Designing a minibinder against rubredoxin

The binder covers a rubredoxin surface made of strands and loops, with leucine, isoleucine and valine in one area and prolines, histidines and an arginine in another. The binder has 92 residues and meets this surface mainly with its own strands. All structures and binding outcomes here come from computation, not experiment.

Target sequence: MSPSVFRCVQCDHRVFPARFLCPKCHGDEFLAEGCASGVVTELTRSASSGEETGVYMLATVASDAGPVLIARVVDEAVQRGDKVALVLRDGGIYADLVRG

Starting binder sequence: NNFFKNVLEKLGDYPDATVVSPFGGKALLLPVDFYAPDKDDEEELKKLRELAEKSEEEIRKEAEKNGYKVAIYYKTEEEGYISLLFFITPIN

Co-folded model of the target and the binder:
Amino acid sequence: MSPSVFRCVQCDHRVFPARFLCPKCHGDEFLAEGCASGVVTELTRSASSGEETGVYMLATVASDAGPVLIARVVDEAVQRGDKVALVLRDGGIYADLVRG
Amino acid sequence: NNFFKNVLEKLGDYPDATVVSPFGGKALLLPVDFYAPDKDDEEELKKLRELAEKSEEEIRKEAEKNGYKVAIYYKTEEEGYISLLFFITPIN
Repeated sequence: MSPSVFRCVQCDHRVFPARFLCPKCHGDEFLAEGCASGVVTELTRSASSGEETGVYMLATVASDAGPVLIARVVDEAVQRGDKVALVLRDGGIYADLVRG
Repeated sequence: NNFFKNVLEKLGDYPDATVVSPFGGKALLLPVDFYAPDKDDEEELKKLRELAEKSEEEIRKEAEKNGYKVAIYYKTEEEGYISLLFFITPIN
């Protein structure tokens, strides 16, 4: 299941995460659109949450739909510049290497 | 939770703040948008840039006060608006 970006119906500007008003035109109506892939532009190590110990990786992803998304990376082989699939999993967004 | 409320209160009206819990409800995904009604007015654009810079500093300071850090910061500038995206996580 892909995460969503949100397209303003008035001016077609796309945002992530959802907004109450479009930052470009102040329209108040959006359509959710699936966002399945992008390119990693940054990787960040993050401290563990209280539910998990250790360090995990976060990716800043320039999505193919336009908006930047933040995703968790499990596969240590993921590098800056890689193409990734964006997947909703356990209430969060993950970035996995594109197979191929 | 008190950190997320404090951030919203100290930084004024951020109409699009969103809490995202990819890690059990302990992280905040916070978009902050600044909009200039007249994109051709250079003085308004200067004020927008200054406001965005100040807001980044204030959000980082408030996070640090409360045991959080800005793990990811991303700024987009387009004609007539600036959008900031913060992903804020506990330090430990």

Each design makes one swap in the running best, which is initially the starting binder.

Q: Binder Tyr74, in the third strand, rests against target Val68. Suppose someone swaps in proline, Y74P. Is that an upgrade for binding?

A: No, it is a large predicted downgrade, with no reliable bound arrangement. Proline removes both the aromatic ring and a backbone hydrogen-bond donor, so it may disturb the strand as well as the contact.

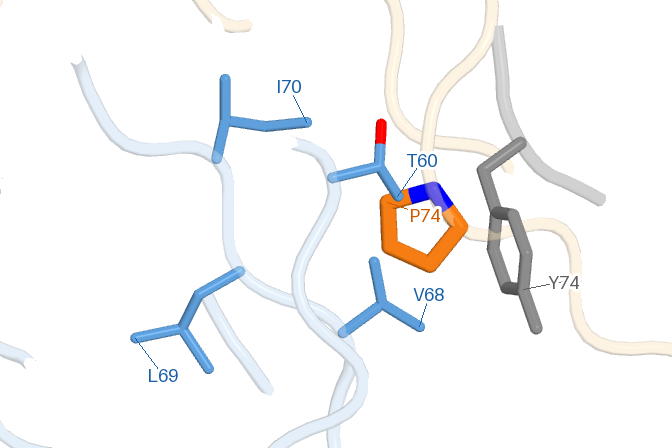
Y74P laid onto the earlier pose, with the old side chain gray, the new one orange, and target Thr60, Val68, Leu69 and Ile70 blue. Here and below, any dashes link polar atoms that lie close in one sampled model; only those that persist from model to model count as bonds in the text.

Q: Binder Ile91, in a loop, only grazes target Ala47. Does the I91V design bind more tightly than the running best?

A: No, predicted binding is essentially unchanged, and the swap is not kept. Valine makes no lasting target contact, so the missing methyl group probably has little to contribute.

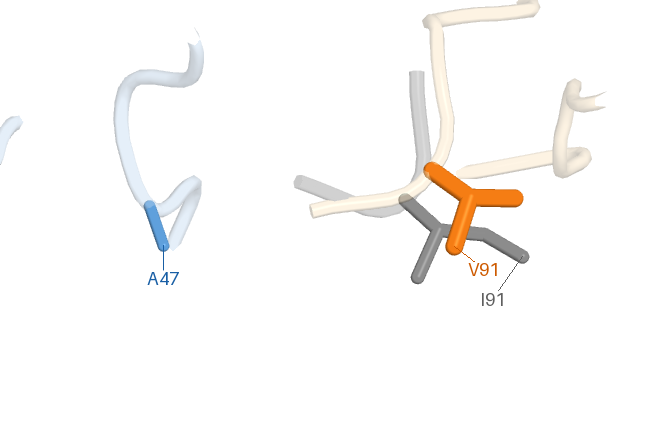
I91V beside target Ala47.

Q: Binder Phe23 reaches from a loop to target Leu58 and Arg72. How does F23S change engagement with the target?

A: It weakens predicted engagement and leaves the binder's placement uncertain. Small, polar serine probably cannot replace a flat ring lying against leucine and the long arginine side chain.

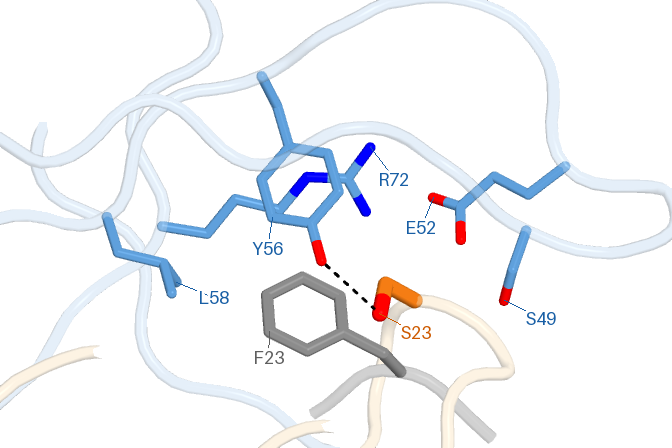
F23S with target Tyr56, Leu58 and Arg72.

Q: Binder Ile72, in the third strand, nestles against target Leu58 and Ile70. Is I72Y an upgrade?

A: No, it is a predicted downgrade. No dependable pose emerges, but tyrosine may be too bulky, and its tip too polar, for this nonpolar spot.

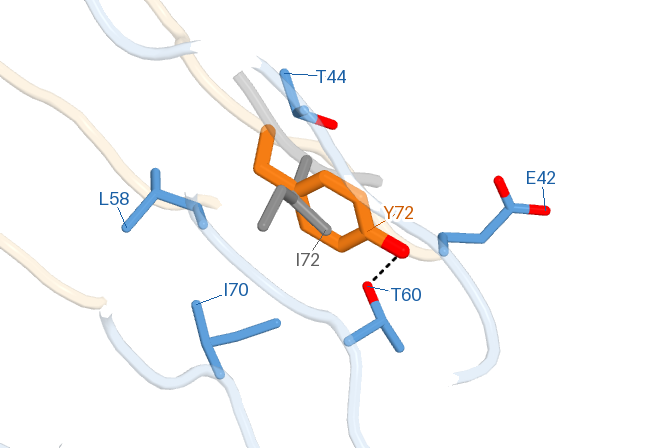
I72Y with target Thr44, Leu58, Thr60 and Ile70.

Q: I72E replaces that same binder contact with target Leu58 and Ile70, this time with glutamate. Does this design bind more tightly than the running best?

A: No, modelled binding is much weaker, and the new contacts are unresolved. Burying a charge against hydrocarbon is costly, which could explain why glutamate fares even worse than tyrosine.

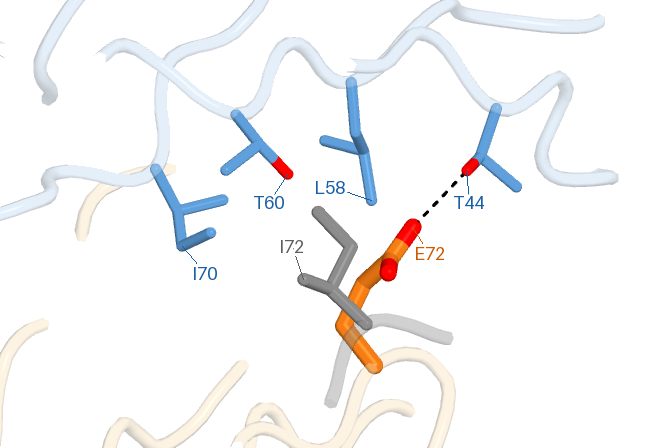
I72E with target Thr44, Leu58, Thr60 and Ile70.

Q: F23I puts isoleucine where the binder's Phe23 meets target Leu58 and Arg72. How does it change engagement?

A: It greatly weakens computed engagement, with no clear placement on the target. Hydrophobicity alone seems insufficient, and a branched side chain may be a poor substitute for an aromatic face. The contacts do not explain why isoleucine does worse than serine.

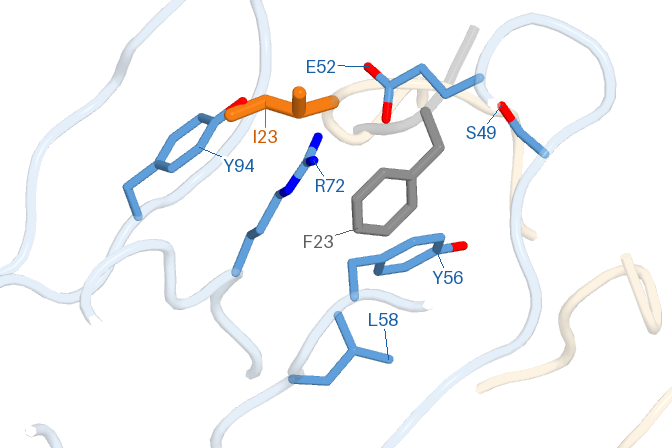
F23I laid onto the earlier pose, near target Tyr56, Leu58, Arg72 and Tyr94.

Q: Binder Ala71, in the third strand, lightly brushes target Thr44, Ser46 and Leu58. Suppose someone makes the swap A71Y. Is that an upgrade?

A: No, the prediction is a severe downgrade, without a trustworthy pose. Light contact need not mean spare room, and tyrosine may crowd the target or the binder's own fold.

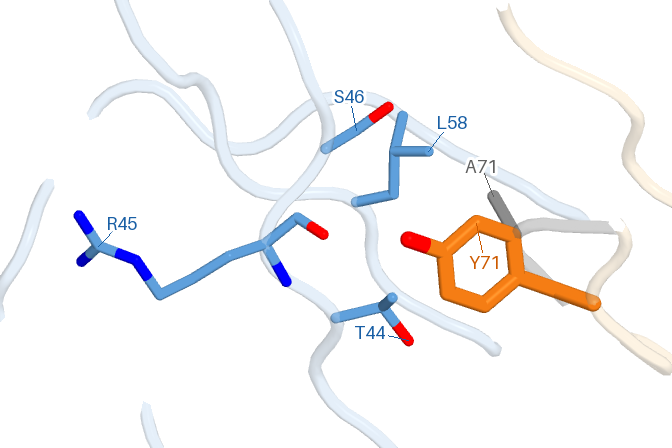
A71Y laid onto the earlier pose, near target Thr44, Arg45, Ser46 and Leu58.

Q: Binder Phe87, in the fourth strand, presses on target Leu58 and Ile70. Does the F87V design bind more tightly?

A: No, binding is expected to be weaker. The bound geometry is uncertain, but valine, though comfortable in strands, is probably too short to cover this hydrophobic pair.

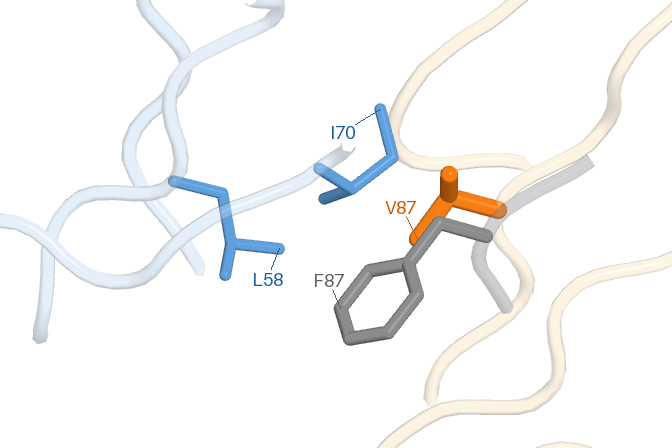
F87V with target Leu58 and Ile70.

Q: Binder Tyr81, also in the fourth strand, hydrogen-bonds to target His13 and lies against Pro23 and Lys24. What does Y81S do to engagement?

A: It weakens predicted engagement, and no firm pose results. Serine retains a hydroxyl but likely lacks both the reach for the histidine and the surface to cover the target loop.

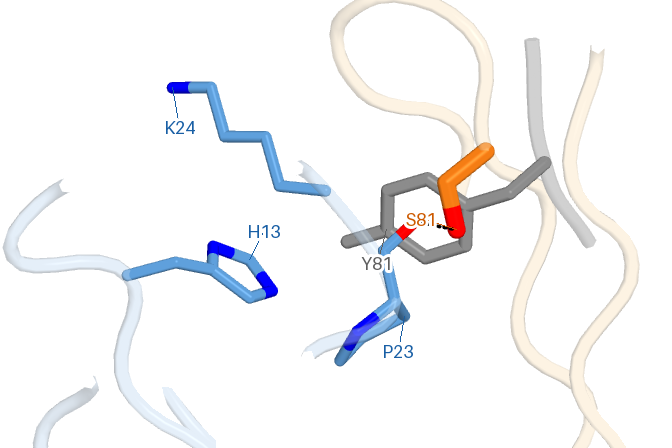
Y81S with target His13, Pro23 and Lys24.

Q: Binder Gly24, in a loop, makes only glancing contact with target Glu51. Is swapping in leucine, G24L, an upgrade?

A: No, it is a large computed downgrade, and leucine's contacts cannot be assigned. The loop may need glycine's small size or backbone freedom to position the neighboring binder residue, Phe23.

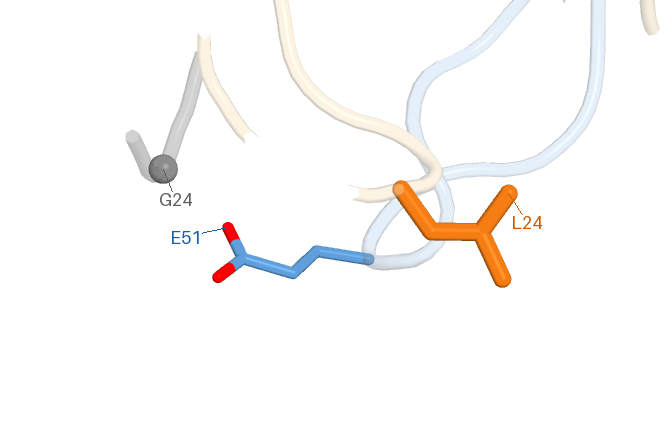
G24L laid onto the earlier pose, beside target Glu51.

Q: Binder Asp16, in the first strand, sits against target Arg19 and hydrogen-bonds to the backbone of target Phe20. Does the D16V design bind more tightly?

A: No, predicted binding is far weaker, with no settled arrangement. Valine's side chain cannot hydrogen-bond, and losing a negative charge near arginine may add to the cost.

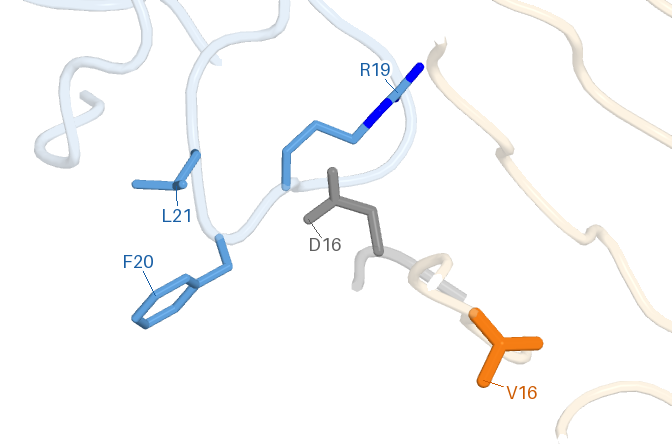
D16V laid onto the earlier pose, near target Arg19, Phe20 and Leu21.

Q: Binder Ala27 lies in a loop and has no consistent contact with the target. How does A27D change engagement?

A: It strengthens predicted engagement, and this design becomes the running best. Asp27 forms a salt bridge with target Arg72, while binder Phe23 gains contact with target Ala71. The complementary charge plausibly helps seat this loop.

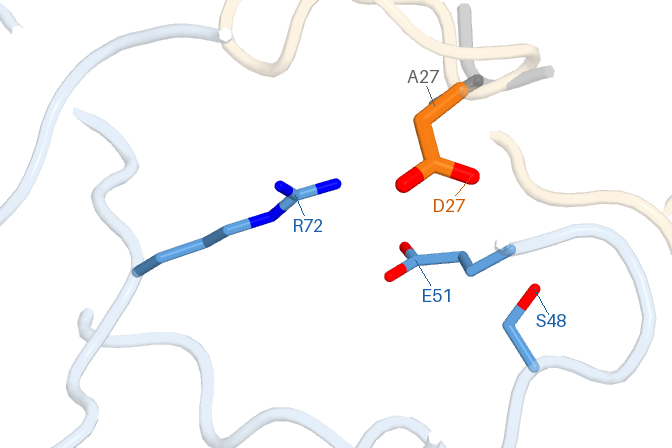
A27D with target Ser48, Glu51 and Arg72.

Q: Binder Pro31, in the second strand, leans on target Pro17 and Arg19. Suppose someone adds P31D to the design carrying A27D. Is that an upgrade?

A: No, it is a steep predicted downgrade, leaving no reliable pose. Despite the nearby arginine, this position probably calls for nonpolar packing, and aspartate would have to shed water to lie against the target's proline.

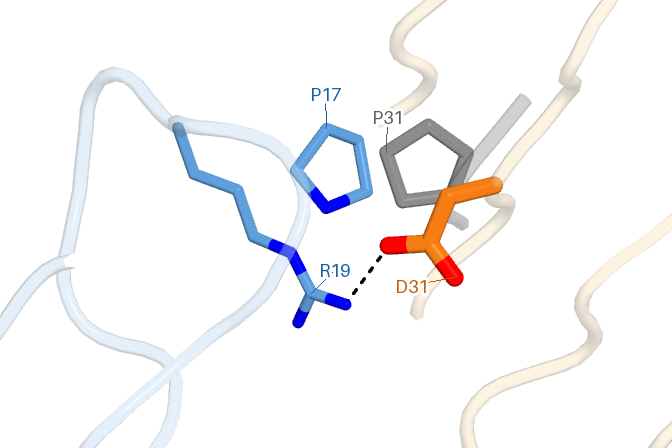
P31D with target Pro17 and Arg19.

Q: P31V instead puts valine where the binder's proline meets target Pro17 and Arg19. Does this design bind more tightly than the running best?

A: Yes, it is predicted to bind more tightly, and P31V is carried forward with A27D. Valine keeps both partners, while binder Tyr35 gains contact with target Cys25 and binder Leu85 with target Ile70. Valine is nonpolar and favors strands, so it may preserve the local packing while letting the sheet settle more closely.

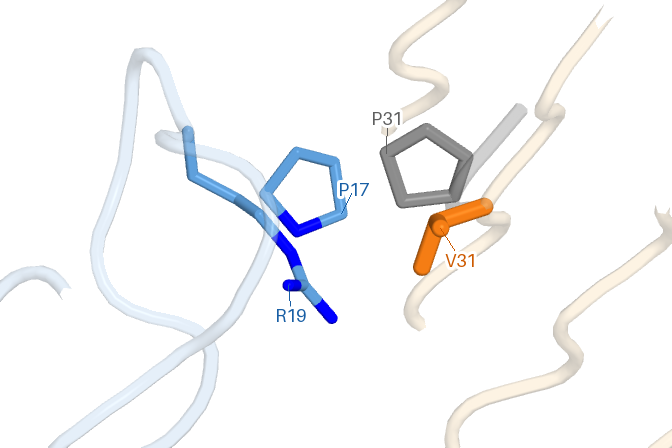
P31V with target Pro17 and Arg19.

Q: With A27D and P31V in place, binder Tyr74 still rests on target Val68. How does Y74P change engagement in this setting?

A: It again weakens modelled engagement greatly. Pro74 has no stable target contact. Binder Tyr73 picks up target Ile70, but binder Asp16 loses a hydrogen bond to target His26, and binder Tyr35 parts from target Lys24 and Cys25. These losses suggest that proline in this strand disturbs the wider interface.

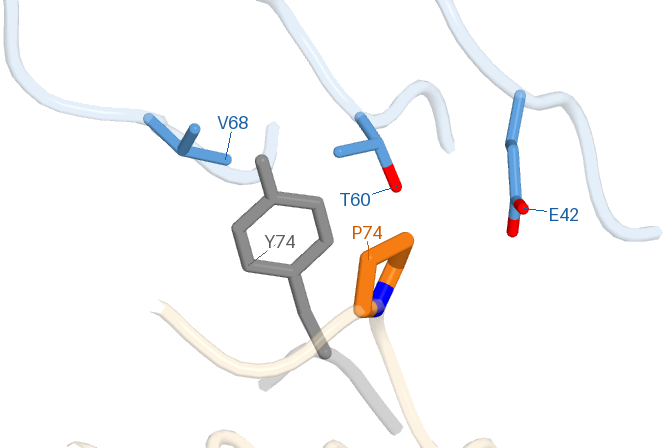
Y74P with target Glu42, Thr60 and Val68.

Q: Binder Phe23 now touches target Leu58, Ala71, Arg72 and Gly92. Suppose someone swaps in tryptophan, F23W. Is that an upgrade?

A: Yes, it is a predicted upgrade, and F23W joins the running best. Trp23 keeps those partners, reaches target Ile93 and Tyr94, and forms a backbone-to-backbone hydrogen bond with target Asp90. Binder Asp27 gives up a hydrogen bond to target Tyr56. Taken with the serine and isoleucine results, this suggests that the site favors a broad aromatic face.

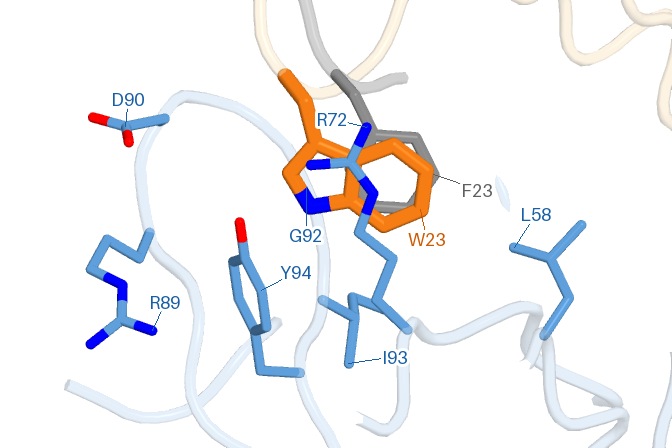
F23W with target Leu58, Arg72, Asp90, Gly92, Ile93 and Tyr94.

Q: Next to that tryptophan, binder Gly24 just skims target Asp90. Does the G24P design bind more tightly than the running best?

A: No, computed binding is weaker, so glycine stays. Proline touches target Gly91, but binder Trp23 loses its backbone hydrogen bond to target Asp90 and its contacts with Ile93 and Tyr94. As with leucine, replacing glycine probably restricts the loop shape that presents the aromatic ring.

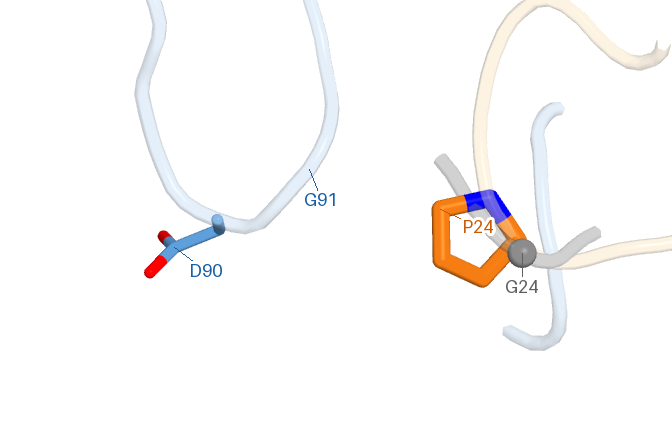
G24P with target Asp90 and Gly91.

The best design overall combines A27D, P31V and F23W. It is predicted to bind far better than the starting binder, and its interface is modelled with confidence.

Final binder sequence: NNFFKNVLEKLGDYPDATVVSPWGGKDLLLVVDFYAPDKDDEEELKKLRELAEKSEEEIRKEAEKNGYKVAIYYKTEEEGYISLLFFITPIN

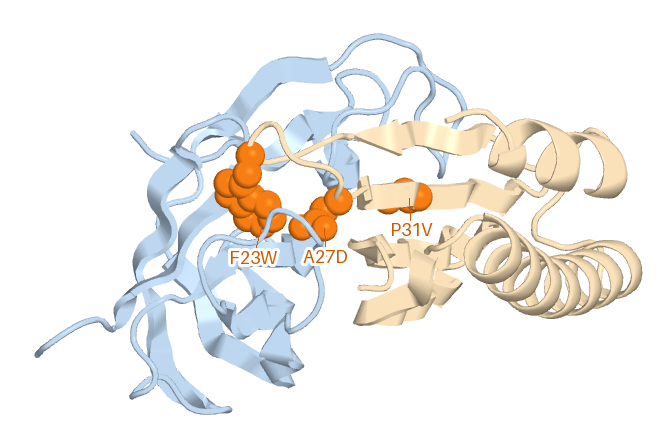
The whole final complex, with the target pale blue, the binder pale orange, and the side chains changed by F23W, A27D and P31V as orange spheres.

The predictions favor a binder that covers target Leu58 and Ile70 with well-fitted hydrophobic side chains. Binder Ile72 and Phe87 touch both, Leu85 adds contact with target Ile70, and binder Tyr74 covers target Val68. Binder position 23 does best with a large aromatic ring, tryptophan among those tried, followed by glycine at 24. Aspartate is favored over alanine at 27, although its salt bridge to target Arg72 is not among the final design's steady contacts.

Across target Pro17 and Arg19, the predictions favor a compact, nonpolar, strand-friendly valine at binder position 31, with polar partners around it. In the final model, binder Asp16 hydrogen-bonds to target His26, and binder Tyr81 to target His13. Binder Asp33 and Ser83 engage target Arg19 through a salt bridge and a hydrogen bond, binder Val20 and Leu29 rest on target Pro17, and binder Tyr35 lies along target Lys24 to His26, though no swap tests these five.

The changes to avoid in the binder, by these predictions, are proline at 74, leucine or proline at 24, tyrosine at 71 or 72, negative charge at 31 or 72, valine at 16, and smaller, nonaromatic replacements for the rings at 23, 81 and 87.